User: The target is a Cupin 2 domain-containing protein from Gammaproteobacteria.

Target sequence: MDAGALARQRTQRLRASDLIFRYGGDEFIAACVRLLVMKPMHNLFDKVDIPTGGERVDTLLSHRNLVIERIVSGTDIQPKDYVQPQDEWVILLRGGADMDIAGKPATLVPGDPVFLPAGTPHRVERCEPGTLWLAVHLFPEKP

Starting minibinder: QTYDERLDEHFDEEMKNADGMDKEEYKYFKKELKKYAKENGLDDTEFLKLAYSFRRNYEQIANQ

A model of the two together, with the target as the first chain:
Amino acid sequence: MDAGALARQRTQRLRASDLIFRYGGDEFIAACVRLLVMKPMHNLFDKVDIPTGGERVDTLLSHRNLVIERIVSGTDIQPKDYVQPQDEWVILLRGGADMDIAGKPATLVPGDPVFLPAGTPHRVERCEPGTLWLAVHLFPEKP
Amino acid sequence: QTYDERLDEHFDEEMKNADGMDKEEYKYFKKELKKYAKENGLDDTEFLKLAYSFRRNYEQIANQ
């Protein structure tokens, strides 16, 4: 099952546990593997339709421990705390956002970068619908 | 630390604060991702990237 089928099921209020029963975990994991495949993108500002809720993420590059993504923020952002094992450098390209980074508030406008070292707690408090981000993730490598 | 123990740790690190996943779902998906990694010979970095992709997709589905 592809990612499009999962999105359509979400709009029908399908819970994740229903996906496990109906489609099996291996199909969902296969979809997650496919979402890591790079998709050619001519211009970051093309096809920036605003998602309903959540966000839309397009993988621009997946190479060794590097993942580069374009993110379009949706409507009705729910603030949520994140802590992750990868370093992240992200820049706001269009729109605006308020973040909390390790307890410090930050207001971002287009052109503002943020570096989030691995293990740094952060939260997006508010985000204008359609805010466009370019995110660079650097995952840990084992020696 | 064994490969299996490292995968447990990697999953837990990425899935910290994941919304909408109950205890049984968490255990199930951790097992399934680790199984995929073992069957496909993923190294630690490849597994962390997969866990990240999984978290984002699961949250998009669970985000109501």

Reply: All structures and binding effects here are computed predictions, not experimental observations.

User: What does p.Thr45Trp do in the binder's third helix?

Reply: It is expected to hurt. Thr45 rests on target Asn65 and hydrogen-bonds to the backbone of Pro140. Tryptophan also reaches Arg64 and Glu141 but gives up that bond, and its bulk may suit this spot poorly.

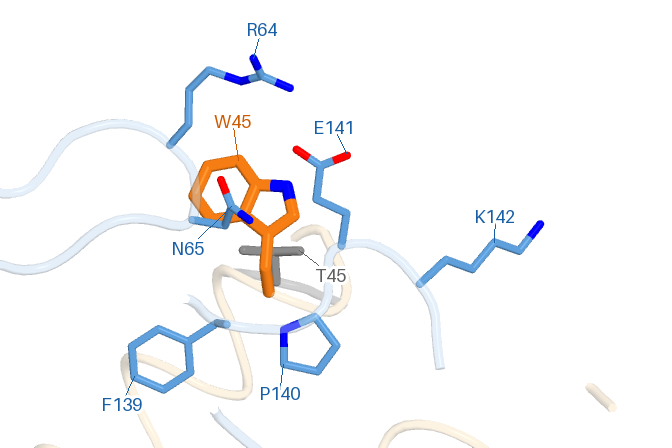
p.Thr45Trp near target Arg64, Asn65, Pro140 and Glu141, with the old side chain gray, the new one orange and the target blue. Here and below, any dashes link polar atoms that lie close in one sampled model; the description keeps to bonds found in a majority of the models.

User: And p.Lys38Ile + p.Asn57Leu, in helices 2 and 3?

Reply: The calculation disfavors the pair. Position 38 has no lasting target contact either way. Leu57 keeps asparagine's contacts with target Phe28, Cys32 and Leu35 and adds Ala31, while binder Glu32 ends up near the like-charged target Asp26. Neither change can be blamed individually.

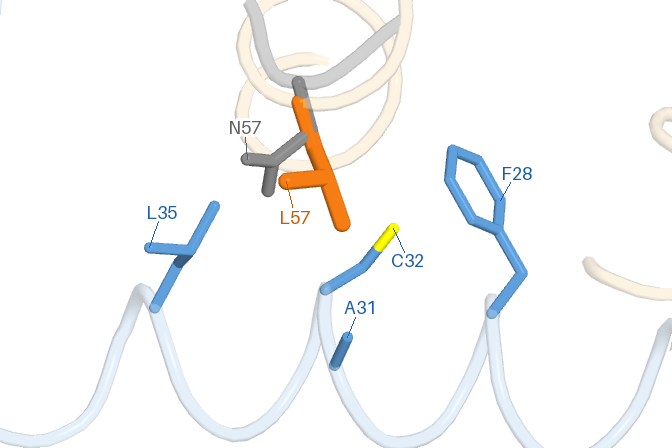
p.Asn57Leu with target Phe28, Ala31, Cys32 and Leu35.

User: How about p.Leu33Ala in helix 2?

Reply: This is expected to help, and it becomes the working design. Leu33 leans on target Ile29, which alanine only grazes. Binder Phe54 now reaches Ile29, and binder Arg55 hydrogen-bonds to target Gln84. The smaller side chain may let helix 3 settle more closely.

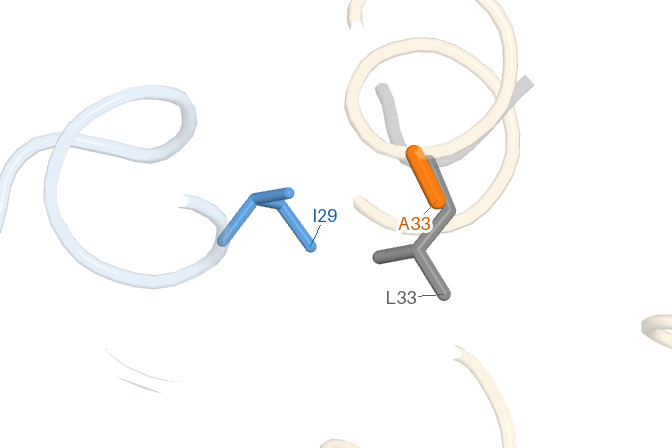
p.Leu33Ala beside target Ile29.

User: What about p.Ile61Leu, late in helix 3?

Reply: The calculation sees little difference, so Ile61 stays. Both touch target Phe28, and leucine adds Ala16. Either hydrophobic shape seems acceptable here.

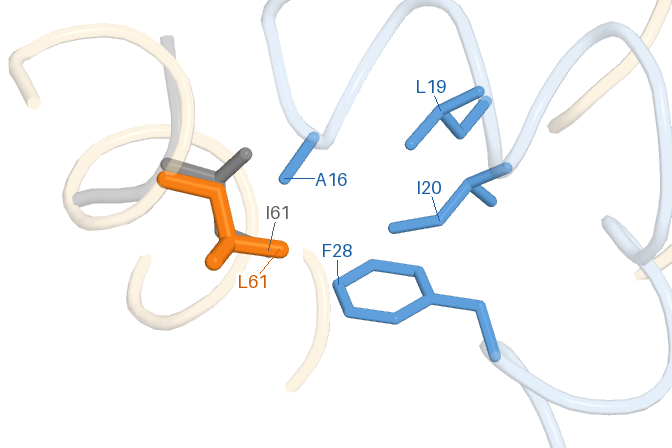
p.Ile61Leu with target Ala16, Leu19, Ile20 and Phe28.

User: How does p.Asp44Tyr + p.Glu59His fare, both in helix 3?

Reply: It is expected to hurt badly. Asp44 touches target Lys142, whereas tyrosine spreads across Pro140 to Pro143. Histidine loses Glu59's salt bridge to target Lys80 and hydrogen bond to Tyr82, and the binder shifts position. Losing that polar anchor is a plausible cause, though the two changes are not separated.

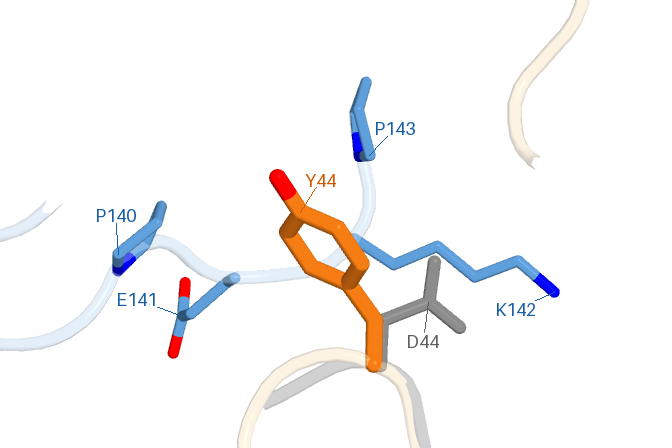
p.Asp44Tyr beside target Pro140, Glu141, Lys142 and Pro143.

User: What happens with p.Leu48Gln in helix 3?

Reply: This variant is disfavored. Like leucine, glutamine lies against target Phe139 and Pro140, but it adds no hydrogen bond to offset its weaker hydrophobic character. Binder Glu14 also leaves target Pro85, and binder Arg55 loses its bond to Gln84.

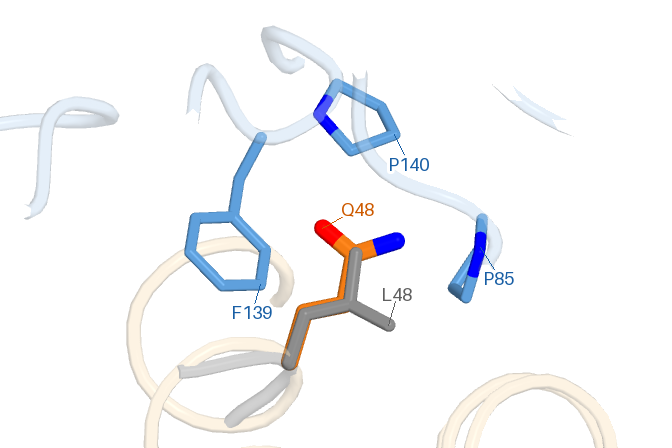
p.Leu48Gln with target Pro85, Phe139 and Pro140.

User: And p.Leu48Ile?

Reply: The calculation strongly disfavors it. Target Phe139 and Pro140 remain in contact, but the Arg55 bond again disappears, and binder Asn17 leaves target Asp81. Isoleucine's branching near the backbone may fit this helix position poorly, though the contacts hardly explain so large a penalty.

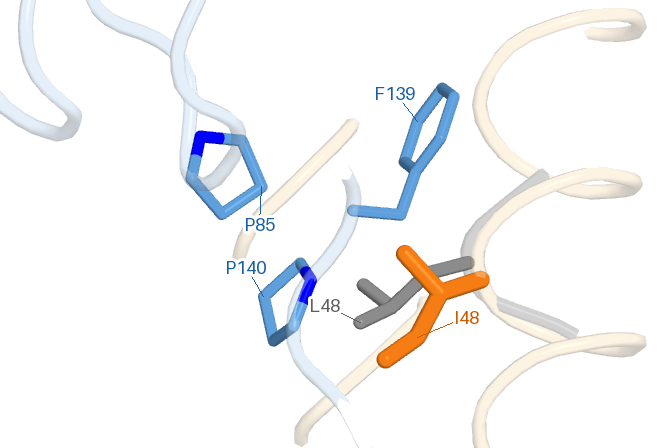
p.Leu48Ile with target Pro85, Phe139 and Pro140.

User: What does p.Asn17Leu do in the loop after helix 1?

Reply: It is predicted to be about neutral and is not kept. Both residues touch target Asp81 and Tyr82. Leucine replaces a hydrogen bond to the Val83 backbone with packing on that residue, perhaps an even trade.

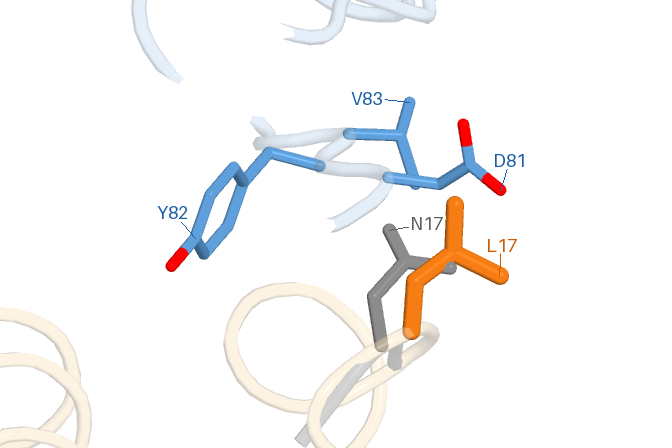
p.Asn17Leu with target Asp81, Tyr82 and Val83.

User: How about p.Phe54His in helix 3?

Reply: That is expected to hurt a great deal. Phe54 covers target Phe28, Ile29 and Cys32, while histidine holds no lasting contact, and binder Leu50 loses target Val33. A smaller, more polar ring seems a poor match for this hydrophobic patch.

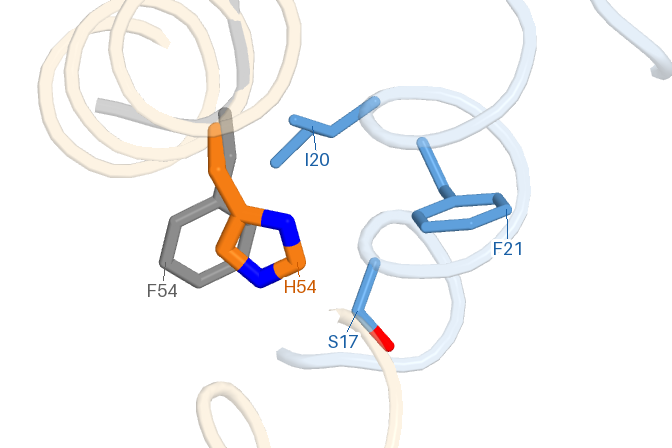
p.Phe54His near target Ser17, Ile20 and Phe21, with the old binder superimposed on the new pose.

User: And p.Asn57Phe, a turn further along?

Reply: It is heavily disfavored. Asn57 sits against target Cys32 and Leu35, but with phenylalanine the binder cannot be placed reliably. The ring may be too large, although there are no dependable contacts to confirm that.

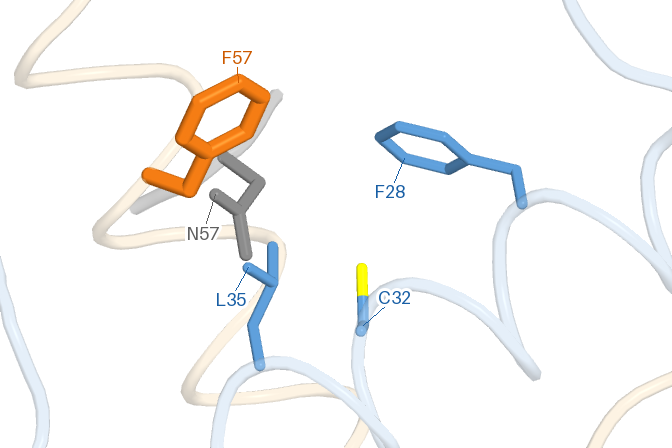
p.Asn57Phe superimposed on the earlier design's pose, with target Phe28, Cys32 and Leu35.

User: What about p.Asp22Gln, in the loop before helix 2?

Reply: The calculation disfavors it sharply. Neither residue keeps a contact with the target, yet binder Asn17 loses target Tyr82 and its bond to the Val83 backbone. Aspartate may help shape the loop, which would make the effect indirect.

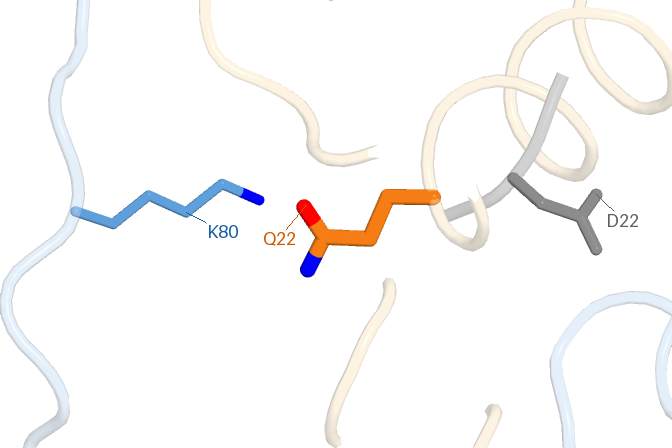
p.Asp22Gln near target Lys80, with the old binder superimposed on the new pose.

User: How does p.Leu48Arg fare?

Reply: It is favored and joins Ala33 in the working design. Arginine gives up leucine's contact with target Phe139, keeps Pro140, and hydrogen-bonds to the backbones of Pro140 and Lys142. Binder Arg6 and Asp44 now touch target Pro143. Arginine's length and hydrogen-bond donors appear well suited to the backbone carbonyls of the target's tail.

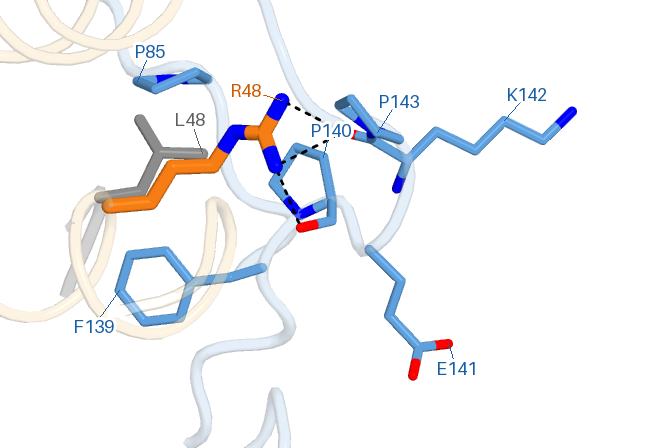
p.Leu48Arg with target Pro85 and Phe139 through Pro143.

User: What about p.Asn17Ser + p.Thr45Val?

Reply: Together they are expected to help, and both enter the working design. Ser17 preserves asparagine's contact with target Tyr82 and bond to the Val83 backbone. Val45 stays on target Asn65 and adds Glu141, losing threonine's bond to Pro140, which binder Arg48 also bonds. Tryptophan lost that bond too, so compact size may matter more here, but neither change can take the credit alone.

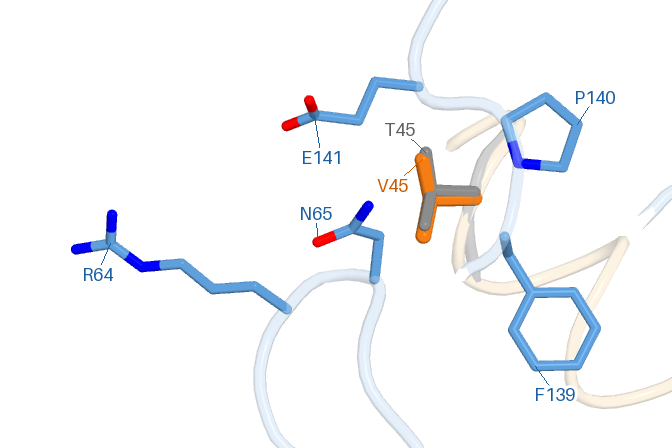
p.Thr45Val near target Arg64, Asn65, Pro140 and Glu141.

User: And p.Asn63Phe, at the end of helix 3?

Reply: The prediction is essentially unchanged, so Asn63 remains. Asparagine only brushes target Arg13 and Lys80, and phenylalanine only Arg13. The position seems too peripheral for a ring to add much.

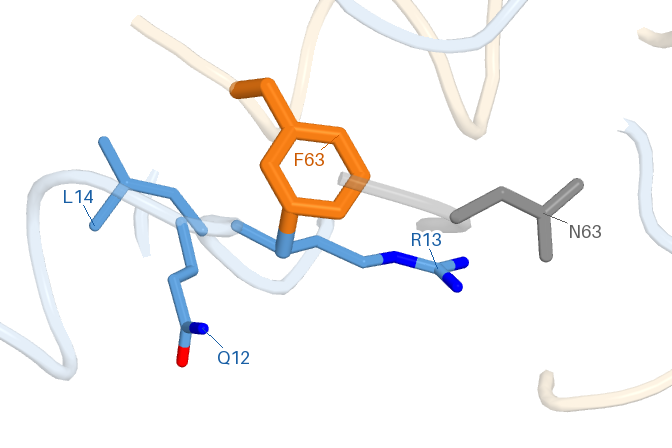
p.Asn63Phe near target Gln12, Arg13 and Leu14, with the old binder superimposed on the new pose.

User: What does p.Glu14Lys + p.Phe29Leu do, in helices 1 and 2?

Reply: This pair is expected to hurt severely. Glu14 lies loosely near target Gln84 to Gln86 and Phe139, while Phe29 presses on target Ile20 and Phe28. The variant has no trustworthy bound arrangement, so the charge reversal, the lost ring or both could be responsible.

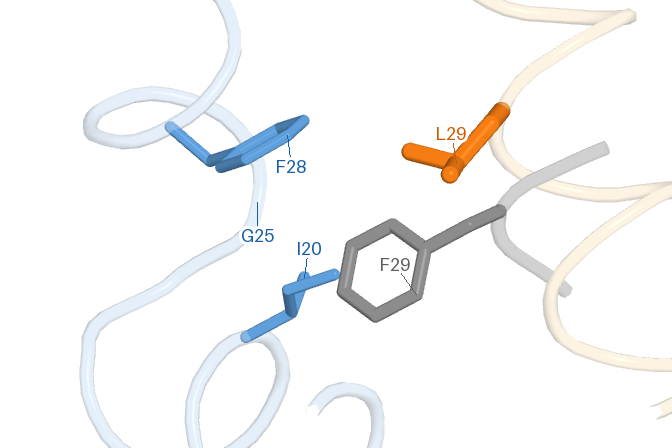
p.Phe29Leu with target Ile20, Gly25 and Phe28.

User: How about p.Arg48Gln?

Reply: It is disfavored by the calculation. Glutamine touches only target Phe139, losing arginine's bonds to the Pro140 and Lys142 backbones. This supports the idea that reach matters here, beyond polarity alone.

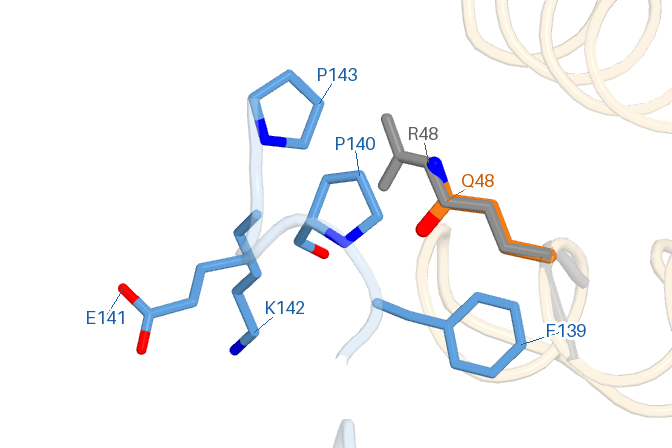
p.Arg48Gln beside target Phe139 through Pro143.

User: And p.Leu50Arg in helix 3?

Reply: Expect it to hurt greatly. Leu50 nestles against target Ile29, Cys32 and Val33. Arginine keeps only Val33 of these and adds Leu36, while binder Ser53 loses its packing on target Cys32. A charge probably sits badly on this nonpolar surface.

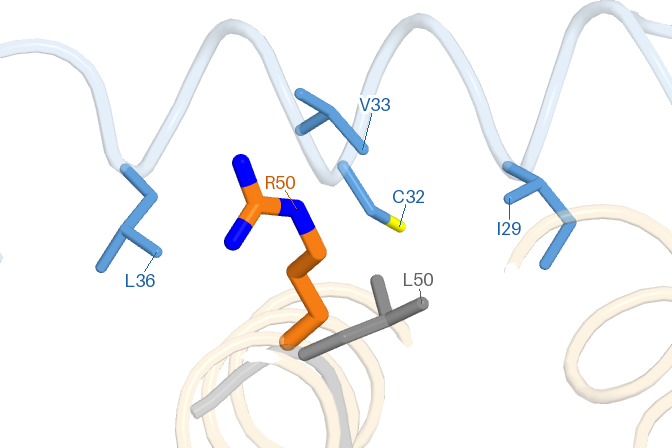
p.Leu50Arg with target Ile29, Cys32, Val33 and Leu36.

User: Which design comes out best overall?

Reply: The one carrying p.Asn17Ser + p.Leu33Ala + p.Thr45Val + p.Leu48Arg. The calculation favors it far above the start and models its interface with confidence.

Final sequence: QTYDERLDEHFDEEMKSADGMDKEEYKYFKKEAKKYAKENGLDDVEFRKLAYSFRRNYEQIANQ

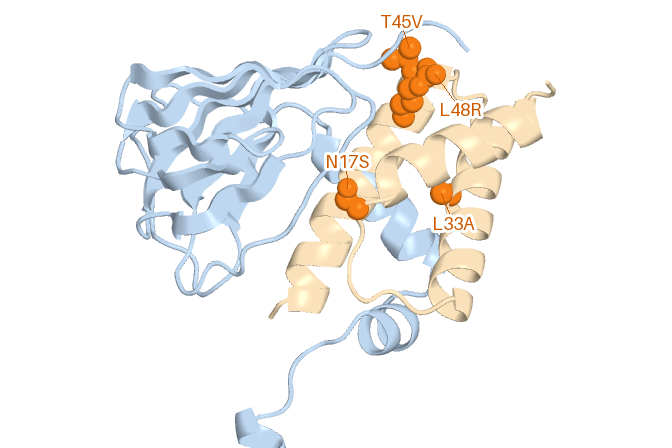
The final complex, with the target pale blue, the binder pale orange and the side chains that differ from the start as orange spheres.

User: What does this target want from a binder?

Reply: The predictions favor hydrophobic cover for target Phe28, Ile29, Cys32 and Val33, centered on binder Leu50 and Phe54 and flanked by Phe29, Tyr36, Tyr58 and Ile61. Nearby, they prefer a small alanine at binder position 33 and asparagine over phenylalanine at 57.

Along the target's tail, they favor Arg48, a long side chain that bonds to the backbone, with compact Val45 favored in combination with Ser17. Polar contacts complete the modelled interface: binder Lys49 with target Ser62 and Arg64, Tyr52 with Glu69 and His137, Arg56 with Glu55 and Glu69, and Glu59 with Lys80 and Tyr82. Of these, only Glu59 is varied, and never alone.

The predictions argue against polar or charged replacements at binder positions 50 and 54, large rings at 45 and 57, glutamine or isoleucine at 48, and glutamine in place of the loop's Asp22, even though that residue makes no steady contact with the target.